User: How does this starting nanobody sit on the bacterial putative mRNA interferase YoeB?

Target: MKTKQRESVFQPEFREDLRYWVETDRKIALRVLDLVEAIMREPFSGIGKPEPLKYLASGTWSRRLTQEHRIVYLVRDDRIDFLQARYHY

Nanobody: QVQLQESGGGLVQPGGSLRLSCAASGFDFKKVFMNWVRQAPGEGREWVSSITPKRGYSYYADSVKGRFTIARDNVKNTLYLLMDSLKSDDTAVYYCARLDLRALSAPDPSLSWGQGTQVTVSS

Backbone model:
Amino acid sequence: MKTKQRESVFQPEFREDLRYWVETDRKIALRVLDLVEAIMREPFSGIGKPEPLKYLASGTWSRRLTQEHRIVYLVRDDRIDFLQARYHY
Amino acid sequence: QVQLQESGGGLVQPGGSLRLSCAASGFDFKKVFMNWVRQAPGEGREWVSSITPKRGYSYYADSVKGRFTIARDNVKNTLYLLMDSLKSDDTAVYYCARLDLRALSAPDPSLSWGQGTQVTVSS
């Protein structure tokens, strides 16, 4: 078994988005955390319809959080950077 | 409406430097993931660099790491790419792009694009 242990890195915008969901809709905040765990376990498949994002760094993906919002993350060899968890106008 | 306008391209000798600018309007620039992508003649578009919102964490393609610097000015709503030690392989149209997850059905569903600015590195 080829196991890469990755660290999870929550970038500041992701932390602000999570705070927003904690303050406005607890179910969505919990879903963010569920998606984080699913991503850390299997970054390229699983819940939330994982999709690679074209024309960004290789390893940049999204998952559906709600109909309007997605989690955006970047998979690297040694870590996964969580970039965003809310659509910003 | 979202508008992105690149400038600062030109003709430069190998080893030279350029600073590209991208003026942004129609969205809350400081809260948006911003990117530089380039397209060489006859090639597909290639990611160059990204900067996260606000003061930003910067990411670079291996081919430009150590030579290019991405920066943002959230007061002027302007994205920059400072390019040093330019090589002929850097010749391309350089595009400023923002992440737009609502445009999933468009030809470039993850990004909104500017018109581009040409950089030519030739002796």
């Amino acid at each position: 078994m080829k196991t890469k242990q990755r660290e999870s890195v929550f970038q500041p915008e992701f932390r602000e988005d999570l705070r927003y969901w904690v303050e406005t809709d607890r179910k969505i905040a919990l879903r963010v955390l569920d998606l984080v765990e699913a991503i850390m376990r299997e970054p390229f498949s699983g819940i939330g319809k994982p999709e690679p994002l074209k024309y960004l760094a290789s390893g940049t993906w999204s998952r559906r959080l709600t109909q309007e919002h997605r989690i955006v993350y970047l998979v690297r060899d040694d870590r996964i950077d969580f970039l965003q968890a809310r659509y910003h106008y | 409406q979202v508008q992105l306008q690149e400038s600062g391209g030109g003709l430069v000798q190998p080893g030279g430097s350029l600073r590209l600018s991208c003026a942004a309007s129609g969205f809350d620039f400081k809260k948006v993931f911003m990117n530089w992508v380039r397209q060489a003649p006859g090639e597909g578009r290639e990611w160059v660099s990204s900067i996260t919102p606000k003061r930003g964490y910067s990411y670079y393609a291996d081919s430009v790491k150590g030579r290019f610097t991405i920066a943002r000015d959230n007061v002027k709503n302007t994205l920059y790419l400072l390019m040093d030690s330019l090589k002929s392989d850097d010749t391309a149209v350089y595009y400023c792009a923002r992440l737009d997850l609502r445009a999933l059905s468009a030809p470039d569903p993850s990004l909104s694009w500017g018109q581009g600015t040409q950089v030519t590195v030739s002796s």

Expert: Binder CDR1 meets target H88 and Y89, CDR2 covers target Q11, E13 and E16, and CDR3 reaches target L53, R70 and V72. Framework R45, W47 and W113 gather around target Y55. Numbering is sequential along each chain, not an antibody scheme.

All structures and binding effects here are computed, not measured. Each design edits the baseline, the best nanobody so far. Edited residues are the binder's, and their contact partners are the target's.

User: L99 grazes L53, L56, V72 and Q84, while L104 rests on R70. What does L99G/L104Y do?

Expert: Predicted affinity decreases sharply. No reliable pose emerges, so contacts cannot show which edit is responsible.

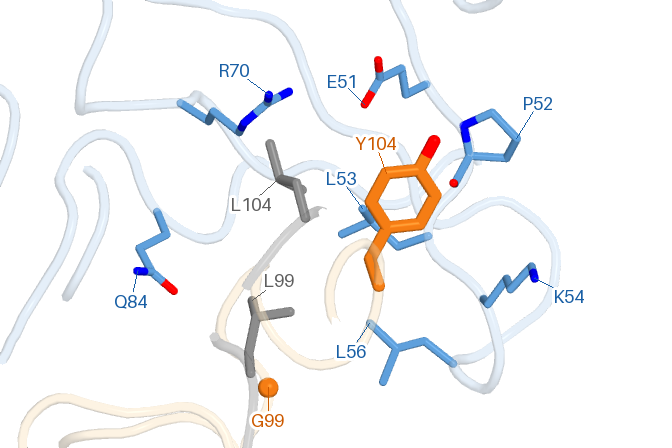
L99G/L104Y is overlaid on the earlier pose, with old side chains gray, new ones orange and target residues, including L53, L56 and R70, blue. The close-ups each come from a single predicted structure, whose polar contacts are dashed; some don't hold up in repeat predictions, and the text doesn't count them.

User: What about A103L, where alanine has no stable partner?

Expert: Predicted binding is essentially unchanged. Leucine finds no partner either, which probably explains why.

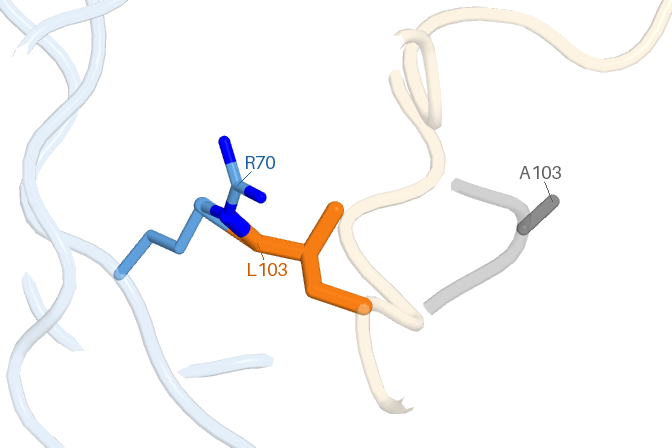
A103L is shown near target R70, with the old binder overlaid on the new pose.

User: L101 contacts L53, R70 and V72, P107 brushes K54, and S110 touches L53 and hydrogen-bonds to K54's backbone. How does L101F/P107D/S110G fare?

Expert: It scores level with the baseline. F101 adds Y87, while D107 and G110 make no lasting contact, so gains and losses may cancel.

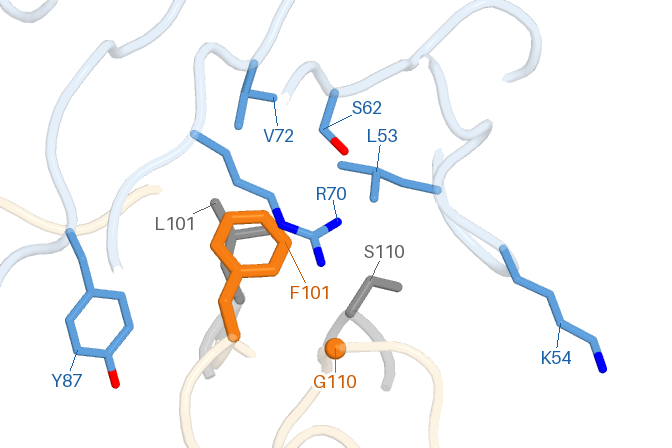
L101F and S110G appear with target L53, K54, R70 and Y87.

User: And D28F/R98N? D28 shares a backbone hydrogen bond with Y89, and R98 skims Y87 and H88.

Expert: Predicted binding is reduced. F28 leans on Y89 without that bond, N98 disengages, and binder Y59 loses its hydrogen bonds to target Q11 and D81. Ring packing apparently cannot repay these losses.

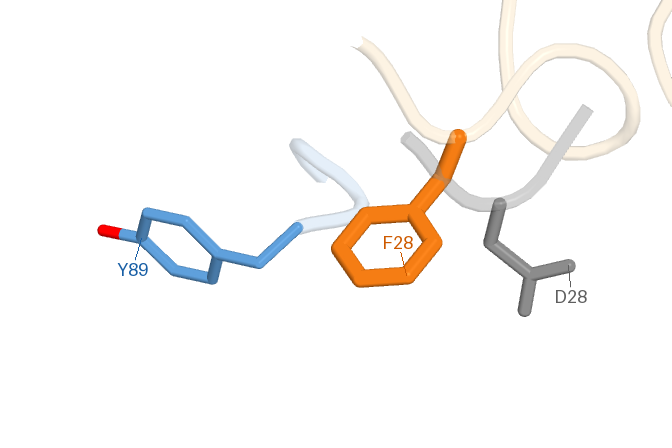
D28F is shown beside target Y89.

User: What if L101, against L53, R70 and V72, changes alongside the unengaged P109, as L101F/P109G?

Expert: Predicted affinity increases, making this the baseline. F101 contacts R70, V72 and Y87, and its backbone hydrogen-bonds to Y87. G109 grazes K54. Glycine's flexibility may help seat the ring, though neither edit is isolated.

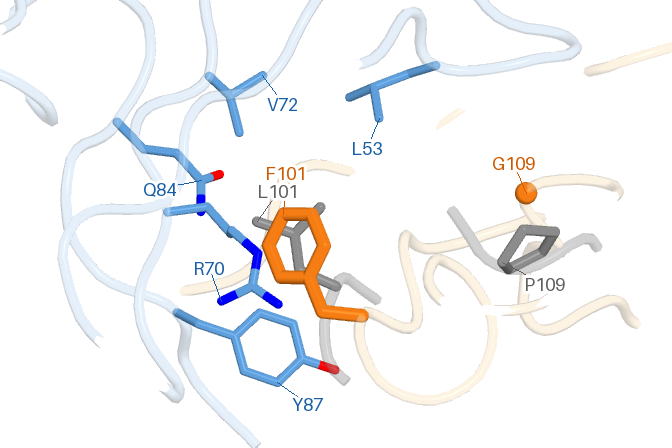
L101F/P109G appears with target R70, V72 and Y87.

User: Binder K54 forms a salt bridge with E16. What happens with K54L?

Expert: The calculation shows no real preference. Leucine only brushes E13 and E16, suggesting the bridge adds little net stability.

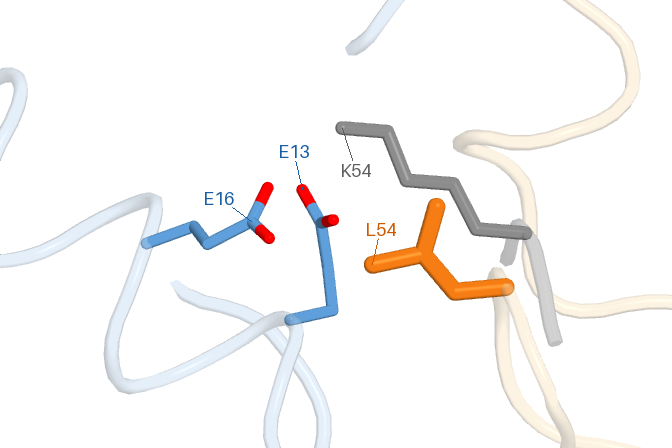
K54L is shown with target E13 and E16.

User: P53 touches E13, Y57 touches Q11, and F101 meets R70, V72 and Y87. What about P53N/Y57H/F101S?

Expert: Predicted affinity holds steady. N53 keeps E13, H57 hydrogen-bonds to Q11, and S101's backbone bonds to R70. These polar contacts may offset the missing ring.

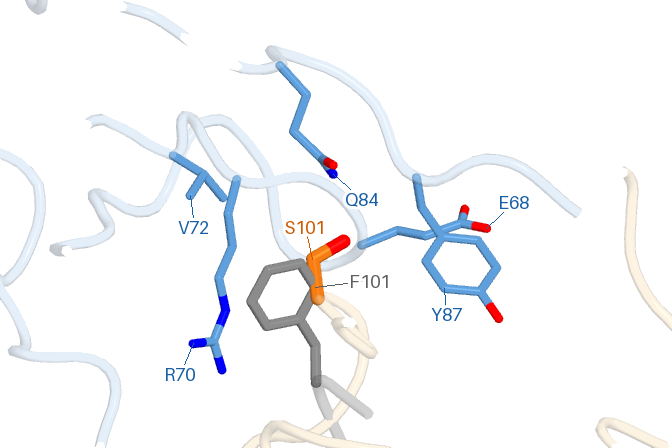
F101S appears among target R70, V72 and Y87.

User: And L104R/G109R? L104 lightly touches E51 and L53, as G109 does K54.

Expert: It scores about the same as the baseline. Neither arginine finds a steady partner, so the added charges probably go unused.

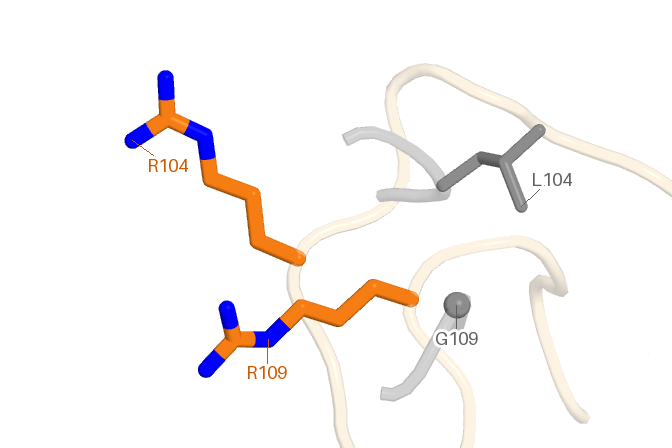
L104R/G109R is shown with the old binder overlaid on the new pose and no target residue nearby.

User: Y57 lies against Q11. Does Y57Q matter?

Expert: Predicted binding is about unchanged. Glutamine scarcely reaches Q11, so the aromatic ring seems dispensable.

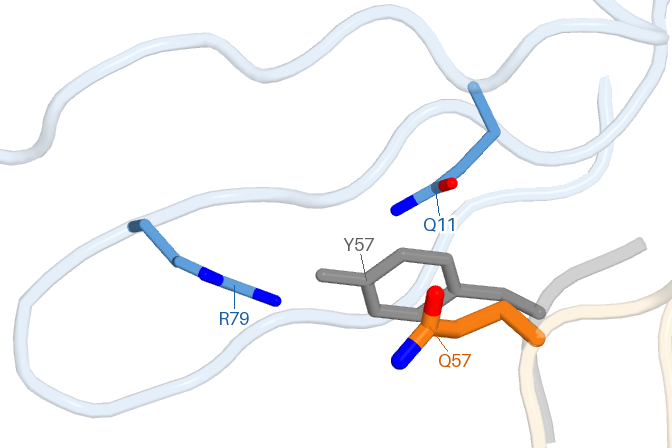
Y57Q appears with target Q11 and R79.

User: K31 rests on H88 near positively charged R86, and Y57 still meets Q11. How about K31H/Y57T?

Expert: The calculation favors it, and it becomes the baseline. H31 keeps H88, while T57 both touches and hydrogen-bonds to Q11. Mostly neutral histidine may relieve repulsion, and threonine's hydroxyl suits an amide, but their contributions cannot be separated.

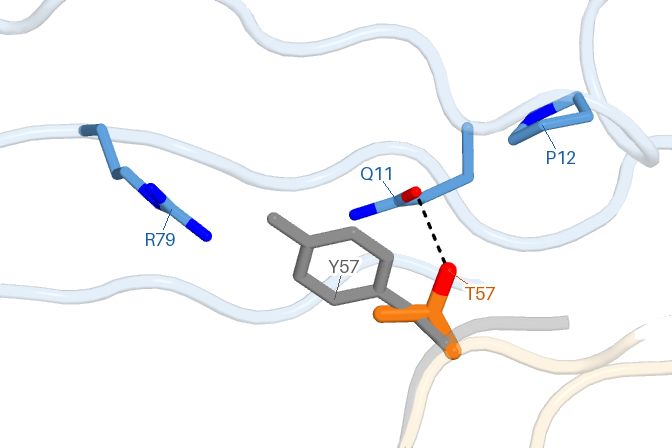
Y57T is shown with target Q11, P12 and R79.

User: S50 skims L56, L99 contacts V72, and S110 now just brushes L53. What does S50G/L99D/S110T give?

Expert: It scores below the baseline. G50 and T110 lack stable contacts, and D99 leaves V72, only grazing Q84 and Y87. Placing a charge beside this hydrophobic patch is one plausible cost.

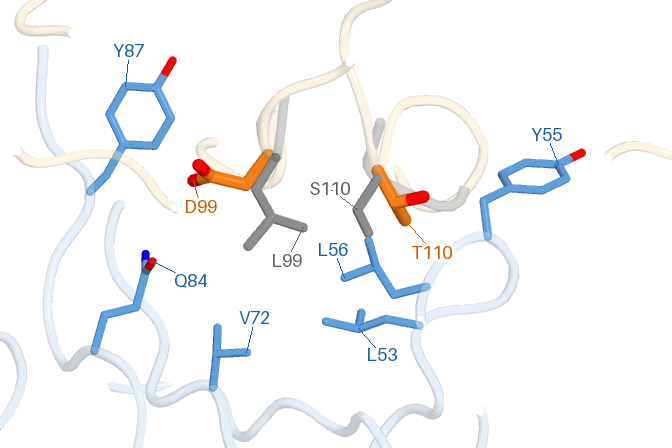
L99D and S110T appear with target L53, V72, Q84 and Y87.

User: And F33W/L111I? F33 sits against L56 and L83, and L111 against Y55 and L56.

Expert: Predicted binding is greatly reduced. W33 keeps L83 and I111 keeps Y55, but both lose L56, and binder T57 releases target Q11. Shape seems to matter here beyond hydrophobicity.

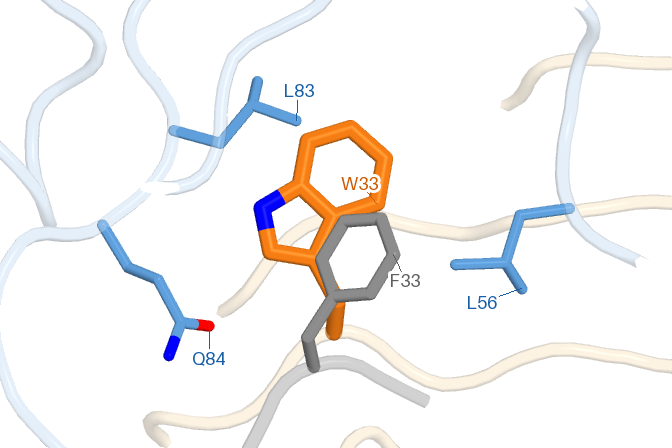
F33W is shown with target L56, L83 and Q84.

User: R98 hydrogen-bonds to Y87, and L111 covers Y55 and L56. What about R98K/L111D?

Expert: The calculation strongly disfavors it. K98 hardly reaches Y87, and D111 holds neither partner. Aspartate is probably a poor match for that nonpolar surface, although the lost hydrogen bond may also count.

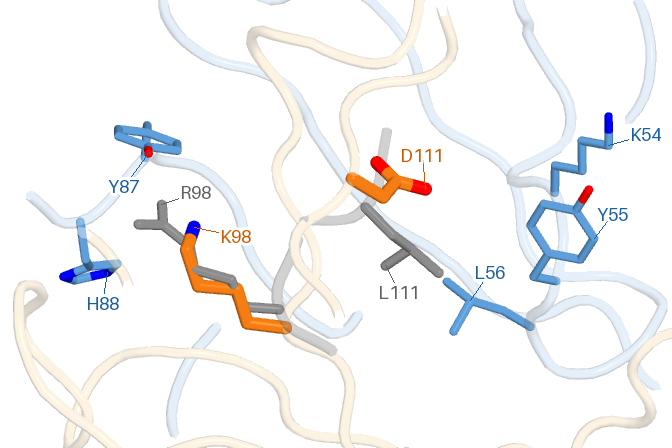
R98K/L111D appears with target Y55, L56 and Y87.

User: N35 contacts L56, S50 grazes it, and R102 lies on Y89. How does N35L/S50G/R102Y compare?

Expert: It scores far below the baseline. L35 retains L56, but G50 disengages, Y102 only skims E68 and Y89, and binder L111 loses target L56. Looser packing may be responsible, with no single edit identifiable as the cause.

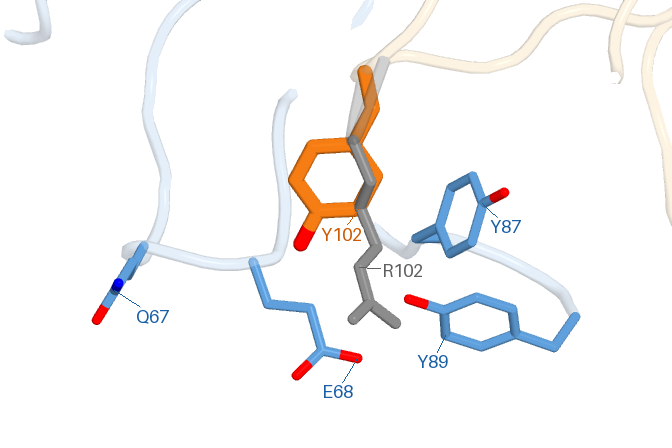
R102Y is shown with target E68, Y87 and Y89.

User: T52 touches L83. What does T52L do?

Expert: Predicted binding is improved, giving a new baseline. Leucine keeps L83 and extends to Q11 and E13, while binder T57 shifts its hydrogen bonding from target Q11 to E13. The longer side chain likely fills space against the carbon portions of those polar residues.

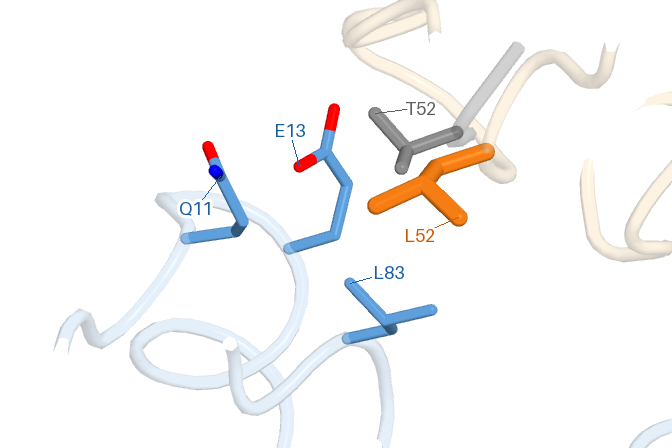
T52L appears with target Q11, E13 and L83.

User: And L104W, where leucine just brushes E51 and L53?

Expert: Predicted affinity decreases. Tryptophan reaches R64, but binder G56 and T57 lose backbone hydrogen bonds to target E13. Its bulk may shift the nanobody at CDR2's expense.

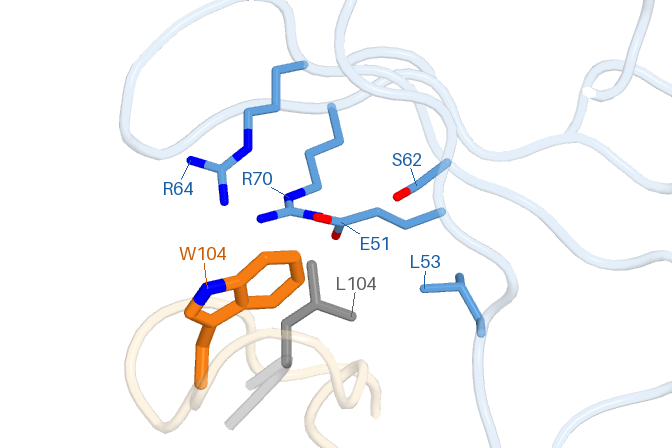
L104W is shown with target E51, L53 and R64.

User: What about K54L/L104I, with binder K54 bridging to E16 and L104 skimming E51 and L53?

Expert: Predicted affinity stays about level. L54 contacts P12, E13 and E16 and makes a backbone bond to E13, while I104 grazes R70. Binder F33 loses target L83, possibly offsetting the gains.

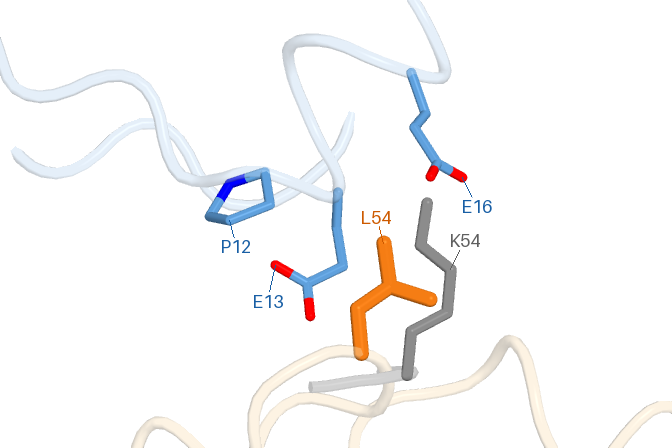
K54L appears near target P12, E13 and E16, with the old binder overlaid on the new pose.

User: F33 rests on L83, R55 forms a salt bridge with E16, and L104 still skims E51 and L53. How does F33I/R55G/L104I fare?

Expert: It scores above the baseline and replaces it. I33 contacts L83 and Q84, I104 settles against E51, L53 and R70, and G55 gives up the bridge, only brushing E13. Branched side chains and a more flexible CDR2 may allow a closer fit. Since L104I brings no gain alongside K54L, the combination probably matters.

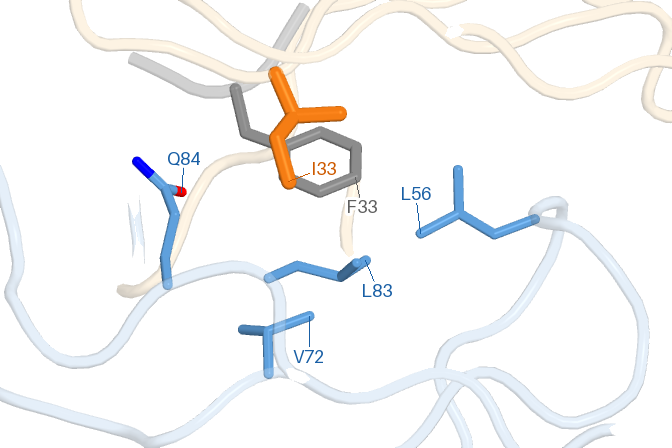
F33I is shown with target L56, L83 and Q84.

User: In this baseline, S110 touches L53 and hydrogen-bonds to target K54's backbone. What about S110G alone?

Expert: The calculation disfavors it. Glycine loses both contacts, suggesting that serine's small hydroxyl side chain helps anchor CDR3.

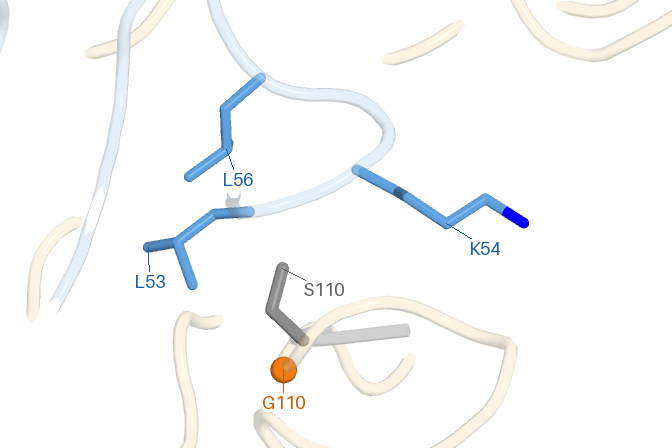
S110G appears with target L53, K54 and L56.

User: Which design is best overall?

Expert: The one carrying K31H/F33I/T52L/R55G/Y57T/L101F/L104I/P109G scores far above the start, with a confidently predicted interface.

Its sequence: QVQLQESGGGLVQPGGSLRLSCAASGFDFKHVIMNWVRQAPGEGREWVSSILPKGGTSYYADSVKGRFTIARDNVKNTLYLLMDSLKSDDTAVYYCARLDFRAISAPDGSLSWGQGTQVTVSS

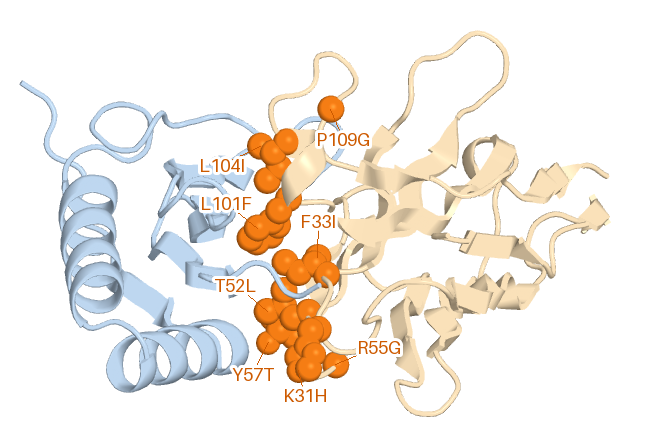
The whole final complex shows the target in pale blue, the binder in pale orange and the edited side chains as orange spheres.

User: What does this target want from a binder?

Expert: The predictions favor well-fitted nonpolar side chains: binder L111 and framework W47 and W113 around target Y55, L99 and F101 on V72, I33 and L52 on L83, and I104 on L53. Of the gains, only T52L is isolated, and serine can replace F101 in one combination.

They also favor neutral polar anchors: binder S110 at target K54's backbone, T57 and Y59 at Q11, and H31 at H88. The salt bridges to target E16 appear individually expendable.

They argue against tryptophan at binder 104 and glycine at 110. Less certainly, because the edits come in combinations, they disfavor glycine or aspartate at 99, aspartate at 111, tryptophan at 33, and changes that pull binder residue 111 away from target L56.